# Mutating a minibinder against a mycobacterial polyketide cyclase

The target is a polyketide cyclase from Mycobacterium, or possibly one domain of it.

Target sequence: MSREDEKVTVRQETMIGIPDPPAVYMAIETYLTTLQQHPTADEMMDQILTEDFETGLRGGDMWHGIDGLRAYLSERAEFFDERNQLKAILSLSPSPTGDVEVSTRLDFFMRRWKPPSPTSEEFTGTAFHTWKIRSLDGELRIATLIIDGFANLNEHARRLIASPVLGEDVEE

Starting minibinder, 81 residues: MSLKEEIKKLIYDVYKLKYIIVQKLYAEKQINEKNEELIRELKKIIDRLKQLLKELPSGNTTQEQVDELKEKFDKVVEKYN

Folding the sequences together gives this model.
């Protein structure tokens, strides 16, 4: 029996903002891998982000648009060897506006070198994000990236990141 | 289908499998953590039952104690299913 036999009208109503989980995963992975390569804001805006993109800590001030993105990327410039491993899509929720709200868990690694040190500092941890993903002309773009919290931070990462959490964002 | 379109479809199919595997691994982790907790609960029940057996000849074991542990075990079975 073909899946085309499913009721089209009901599927269309529930498909407003219905995520295609592999496409959502691909969009998020593309953002993360591109970010690791030290892109310009224009490169990010071209095919990955919406013009009104915003990002920041939940409850904090936000970087907005291309100017905010330039500032955000500039603050990240000192880090290298960045690796981000998306460990789970924790939830996908459609919305009336057509955006998809996505919660994720990832593990990160990055380095920073402060001369004249003989070694670089390594930063490791787990990050939790909420993303809003928008479909534009049949392609997914990221409209919002909120940092919800961290876990499993090593000492350097704890010093770098204000809160939230110290090991007691624990549920194991 | 053009070669460009074929490559784009293959990229999507590769990401689709990667997504499936990532989500399966996460689900298995959640199941494993739940099962480890259940194993710890079962160990406690076993330890208590063995103690009740040890105390039985001295008259210090009651039917009510056994019934309580059976109820705890039934709840673990319910959680597992």

The target's site combines a helical surface (Pro21, Pro22, Ala23, Tyr25, Met26, Glu29, Thr30 and Thr33), strand residues (Leu86 to Leu90, and Arg105) and Asp20 in a loop.

Every structure and binding outcome here is computed rather than measured. Each step mutates the incumbent, the best design so far, and is compared with it.

## 1. Binder positions 16 and 22

With leucine in place of both Lys16 and Val22, the binder is predicted to bind less readily. Both positions lie in its first helix. Neither the starting design nor the variant can be placed reliably on the target, so contacts cannot explain the difference. The starting design stays.

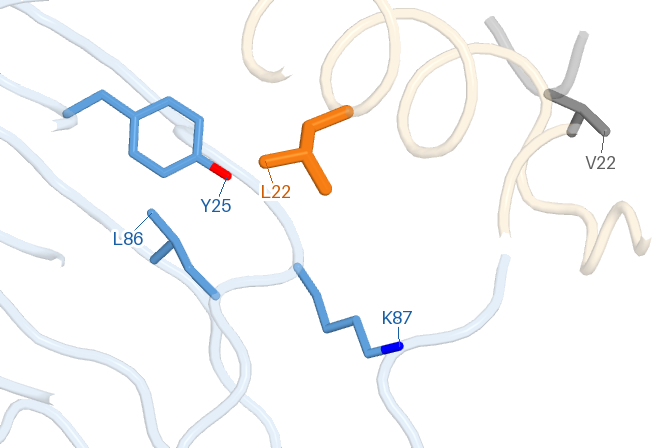
Leucine (orange) in place of binder Val22 (gray), overlaid beside target Tyr25, Leu86 and Lys87 (blue). Here and below, any dashes link polar atoms that lie close in one sampled model; only those that persist from model to model count as bonds in the text.

## 2. Binder positions 11 and 26

Methionine in place of Ile11, with histidine in place of Tyr26, is worth a look because it improves predicted binding. The first helix now has a defined position: binder Met11 rests against target Met26, while binder His26 lies against target Ala88 and hydrogen bonds to target Arg105. The hydrophobic contact, the polar one or both could be responsible. Both mutations carry forward.

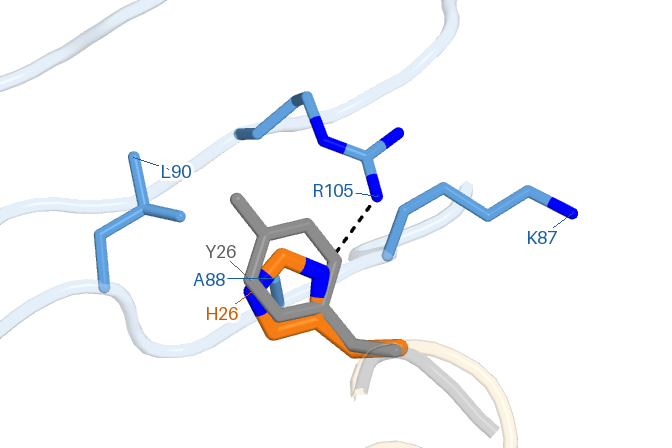
Histidine in place of binder Tyr26, with target Lys87, Ala88, Leu90 and Arg105.

## 3. Binder positions 12 and 15

The variant with tryptophan in place of Tyr12 and aspartate in place of Tyr15 is expected to bind far less tightly than the incumbent. In the incumbent's first helix, Tyr12 hydrogen bonds to target Asp20 and covers target Pro22 and Ala23, while Tyr15 nestles against target Tyr25, Met26 and Glu29. The variant has no reliable placement. Tryptophan may be too bulky, and aspartate may repel target Glu29, but their effects cannot be separated. Neither is kept.

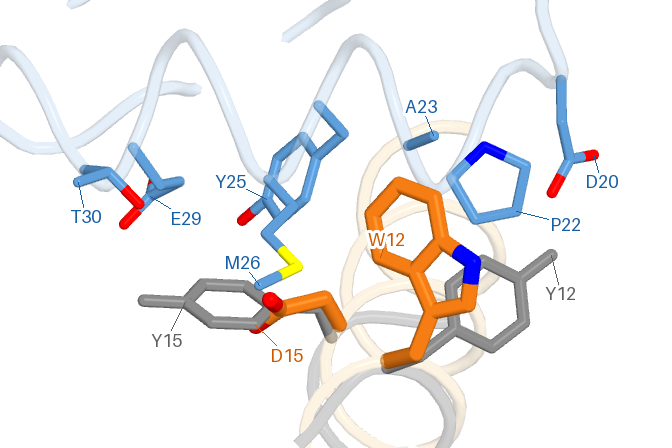
Tryptophan and aspartate in place of binder Tyr12 and Tyr15, overlaid on the earlier pose with target Asp20, Pro22, Ala23, Tyr25, Met26, Glu29 and Thr30.

## 4. Binder position 15

With valine in place of Tyr15, computed affinity declines sharply. The tyrosine spans target Tyr25, Met26 and Glu29, whereas the valine variant finds no convincing orientation. Valine is hydrophobic but probably too short to replace a broad ring on this surface. The incumbent stands.

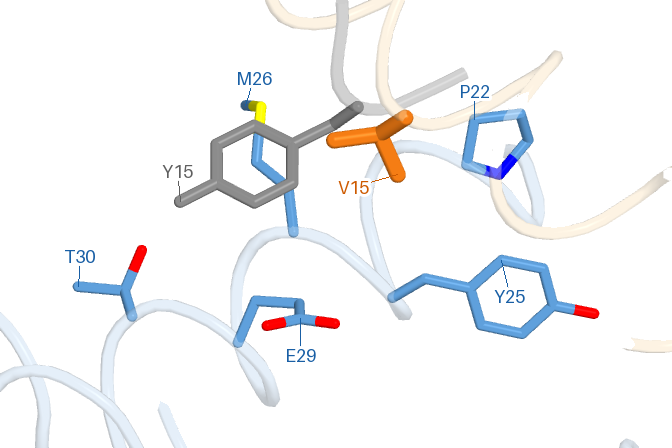
Valine in place of binder Tyr15, with target Pro22, Tyr25, Met26, Glu29 and Thr30.

## 5. Binder position 12

Given lysine in place of Tyr12, the binder is predicted to bind less readily. Lysine could in principle pair with target Asp20, the tyrosine's hydrogen bond partner, yet no dependable complex emerges. A flexible, charged chain seems a poor substitute for a ring over target Pro22 and Ala23. The tyrosine stays.

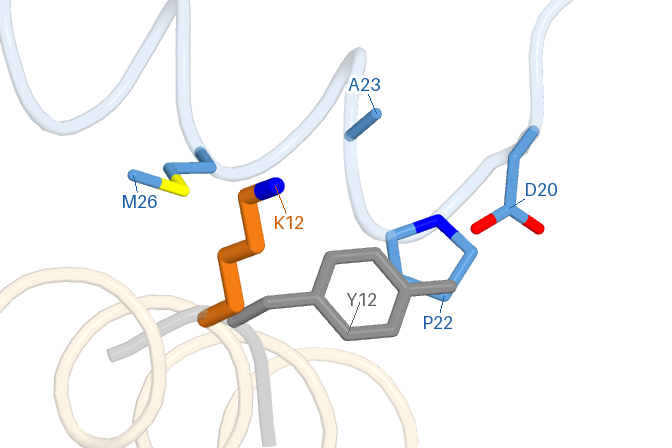
Lysine in place of binder Tyr12, overlaid on the earlier pose with target Asp20, Pro22, Ala23 and Met26.

## 6. Binder position 12

Glutamine in place of Tyr12 merits attention because it impairs modelled binding. Glutamine can donate a hydrogen bond, as the tyrosine does to target Asp20, but the binder's placement again becomes uncertain. As with lysine, this suggests that a polar tip is insufficient without the ring. The mutation is dropped.

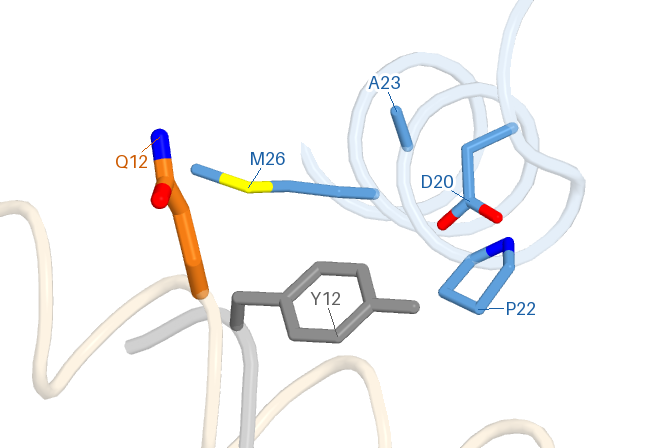
Glutamine in place of binder Tyr12, with target Asp20, Pro22, Ala23 and Met26.

## 7. Binder position 29

Taken alone, tyrosine in place of Lys29 is expected to make binding far tighter. The lysine, in a binder loop, holds its positive charge close to target Arg105, which is also positive. The tyrosine makes no lasting target contact, so the gain probably comes from relieving that repulsion. This variant becomes the incumbent.

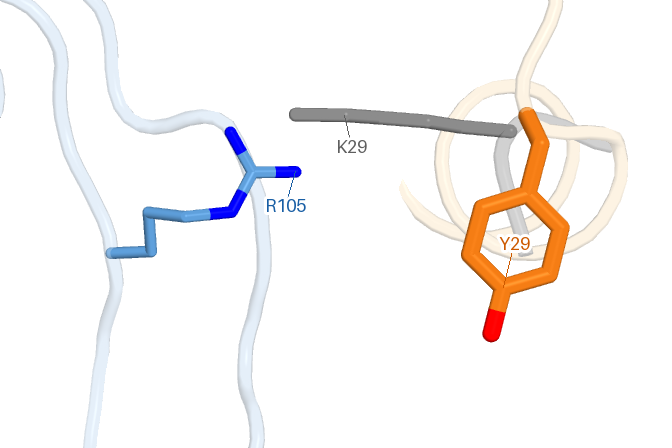
Tyrosine in place of binder Lys29, with target Arg105.

## 8. Binder positions 11 and 61

With valine in place of both Met11 and Thr61, computed affinity falls steeply. The methionine sits against target Met26, which the shorter valine only grazes. Binder position 61, in a loop, has no persistent target contact before or after. Valine's low helix propensity could matter at position 11, but neither mutation is tested alone, so the cause stays open. Both are discarded.

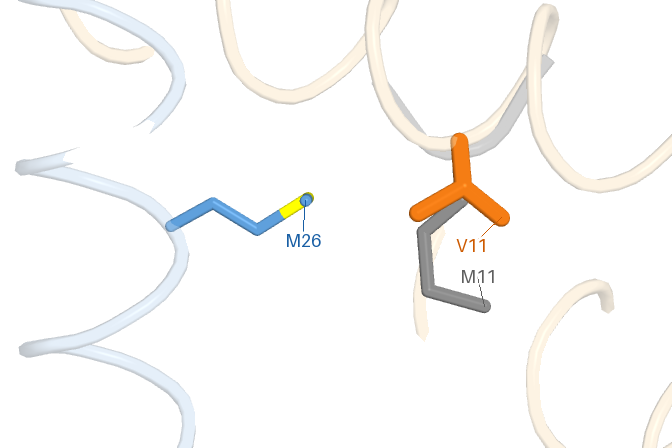
Valine in place of binder Met11, with target Met26.

## 9. Binder position 15

With valine in place of Tyr15, now in the design carrying Tyr29, the binder is predicted to bind far less readily. The ring's contacts with target Tyr25, Met26 and Glu29 give way to an uncertain placement. Removing the loop's lysine apparently does not make this ring dispensable. The incumbent is unchanged.

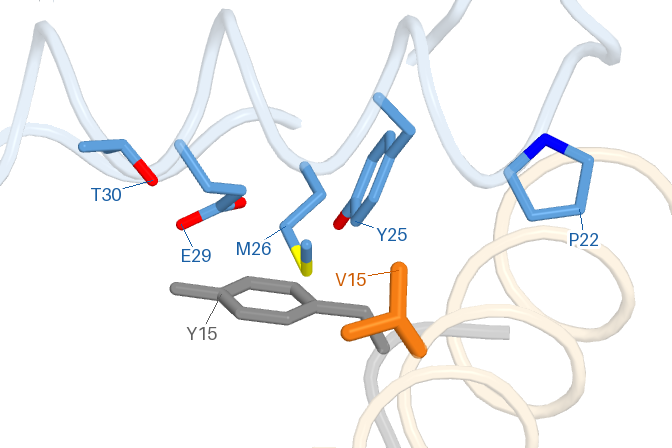
Valine in place of binder Tyr15, beside target Pro22, Tyr25, Met26, Glu29 and Thr30.

## 10. Binder position 30

Aspartate in place of Gln30 is of interest because it improves predicted binding. Neither residue at this loop position touches the target consistently, so direct contacts do not explain the gain. One possibility is a longer-range attraction to target Arg105. The aspartate carries forward.

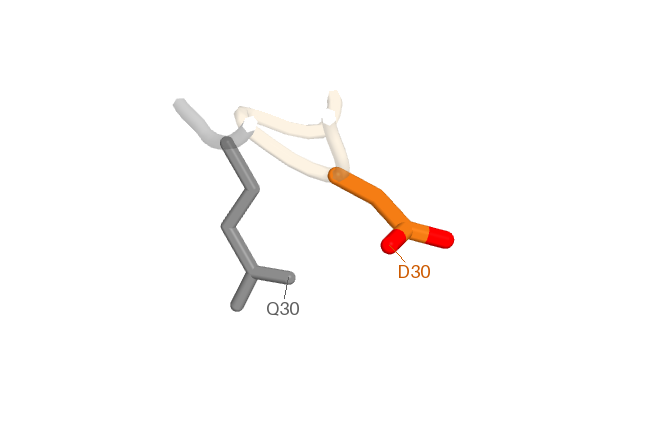
Aspartate in place of binder Gln30, with no target residue near enough to draw.

## 11. Binder position 15

On its own, valine in place of Tyr15 is expected to leave the Asp30 design binding far less tightly. Without the ring against target Tyr25, Met26 and Glu29, the binder again has no trustworthy position. The same result in three backgrounds suggests that this tyrosine is an anchor, and it is retained.

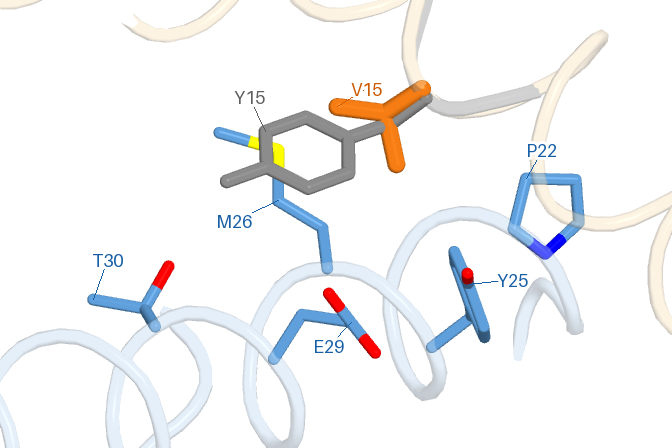
Valine in place of binder Tyr15, overlaid on the earlier pose with target Pro22, Tyr25, Met26, Glu29 and Thr30.

## 12. Binder positions 11 and 29

With isoleucine in place of Met11 and glycine in place of Tyr29, computed affinity improves. The restored isoleucine only brushes target Met26, giving up the methionine's closer packing. Glycine, like the tyrosine, makes no lasting target contact. Elsewhere, binder Asp30 gains a salt bridge to target Arg105 and binder Val22 settles against target Tyr25, while binder Lys50 loses a hydrogen bond to target Thr33.

Glycine's flexibility may let the loop bring the aspartate into reach, though neither mutation is isolated. Close packing from position 11 appears optional here, so its loss may not explain step 8. Both mutations are kept.

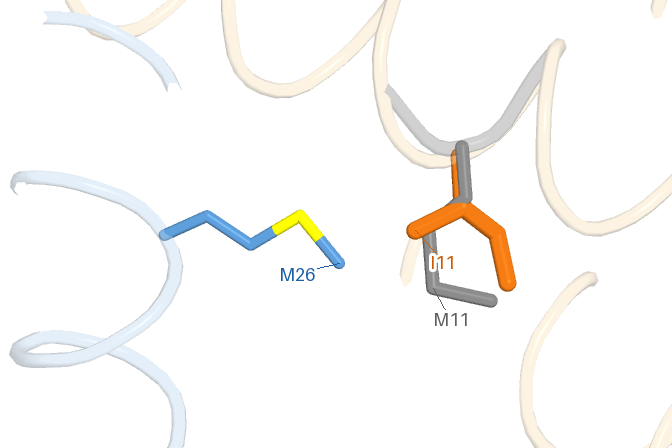
Isoleucine in place of binder Met11, with target Met26.

## 13. Binder position 22

Carrying glutamate in place of Val22, the binder is predicted to bind much less readily. The valine fits against target Tyr25 and Lys87. Glutamate still lies against Tyr25 and gains a hydrogen bond to it, as does binder Lys18, but its negative charge comes close to target Glu29.

Binder Gln23 also loses its packing and backbone hydrogen bond with target Ile89, and binder Asp30 loses its salt bridge to target Arg105. Repulsion plausibly shifts the binder away from the strands, outweighing the new hydrogen bonds. The valine stays.

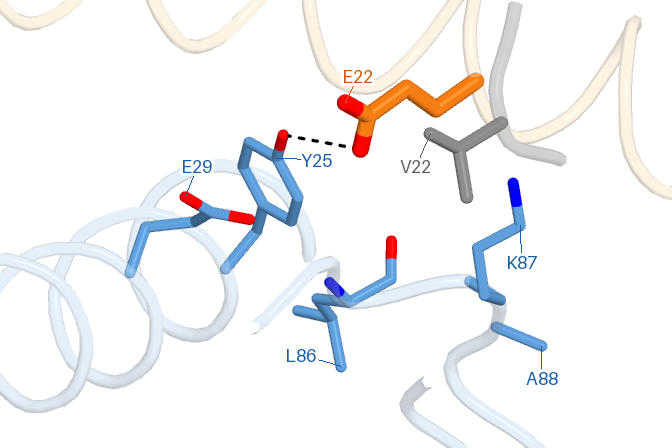
Glutamate in place of binder Val22, with target Tyr25, Glu29, Leu86, Lys87 and Ala88.

## 14. Binder positions 12 and 16

Leucine in place of Tyr12, with tyrosine in place of Lys16, deserves a look because it greatly impairs modelled binding. Leucine gives up the hydrogen bond to target Asp20 and the packing across Asp20, Pro22 and Ala23, and only skims target Met26. The new tyrosine keeps the lysine's contact with target Pro22 and also reaches target Val10 and Arg11.

Binder His26 gains contact with target Leu90, while binder Val22 parts from target Tyr25. Steps 5 and 6 make the loss of Tyr12 a plausible cause, although either mutation could contribute. Neither is kept.

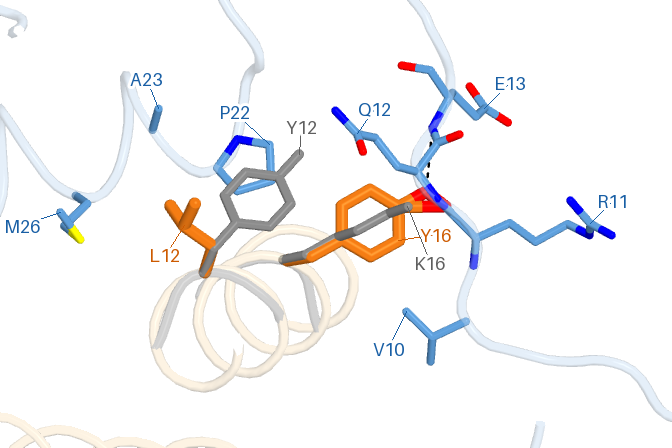
Leucine and tyrosine in place of binder Tyr12 and Lys16, overlaid beside target Val10, Arg11, Gln12, Glu13, Pro22, Ala23 and Met26.

## 15. Binder positions 18 and 26

The variant with arginine in place of Lys18 and phenylalanine in place of His26, both in the first helix, is expected to bind far less tightly. Arginine preserves the lysine's packing against target Tyr25 and salt bridge to target Glu29, and adds a hydrogen bond to Tyr25. Phenylalanine still meets target Ala88 and reaches target Leu90, but cannot make the histidine's hydrogen bond to target Arg105.

Binder Val22 also loses contact with target Tyr25. These losses may outweigh the additions, though the blame cannot be assigned to one mutation. The incumbent stands.

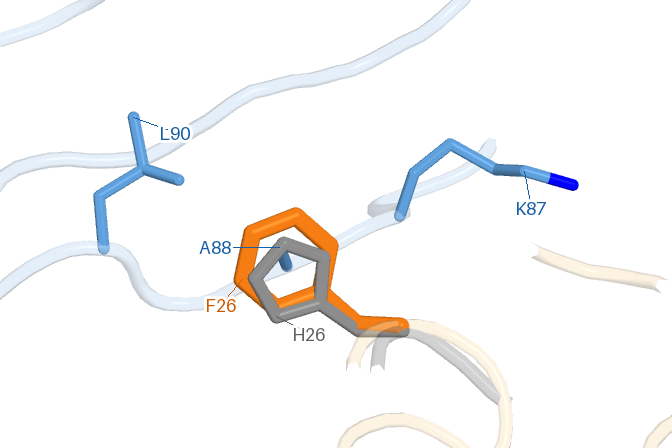
Phenylalanine in place of binder His26, overlaid beside target Lys87, Ala88 and Leu90.

## The resulting design

The best design comes from step 12. It has a confidently modelled interface and is predicted to bind far better than the start. Its net mutations are histidine in place of Tyr26, glycine in place of Lys29 and aspartate in place of Gln30.

Final sequence: MSLKEEIKKLIYDVYKLKYIIVQKLHAEGDINEKNEELIRELKKIIDRLKQLLKELPSGNTTQEQVDELKEKFDKVVEKYN

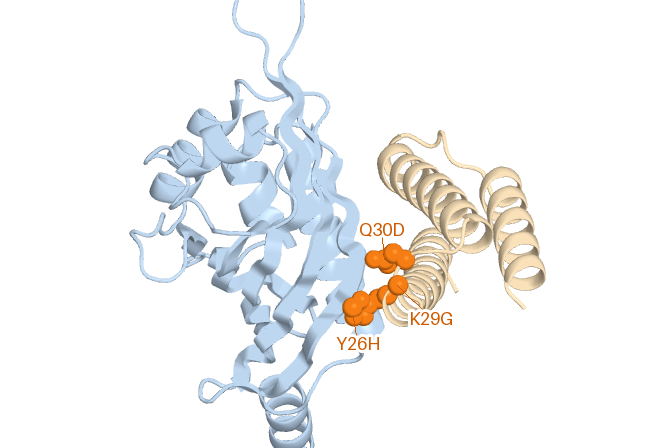
The final complex, with the target pale blue, the binder pale orange and side chains that differ from the start as orange spheres.

## What this target wants from a binder

The predictions favor a helix that spans the target's helical surface and neighboring strands, anchored by two tyrosines. Binder Tyr12 offers a hydroxyl to target Asp20 and a ring to target Pro22 and Ala23, while binder Tyr15 covers target Tyr25, Met26 and Glu29.

Further along the binder, they favor a small nonpolar residue at 22, against target Tyr25 and Lys87. Toward target Arg105, they favor a compact hydrogen-bonding ring at 26 (varied only alongside other mutations), an uncharged residue at 29 and an acidic one at 30.

Other binder residues support the modelled interface without being tested alone. Lys16 meets target Pro22, Lys18 pairs with target Glu29, Tyr19 covers target Pro21, Pro22, Tyr25 and Ile89, and Gln23 hydrogen bonds to the backbone of target Ile89.

The predictions argue against replacing either anchoring tyrosine, against a negative charge at binder position 22 near target Glu29, and against a positive charge at binder position 29 near target Arg105.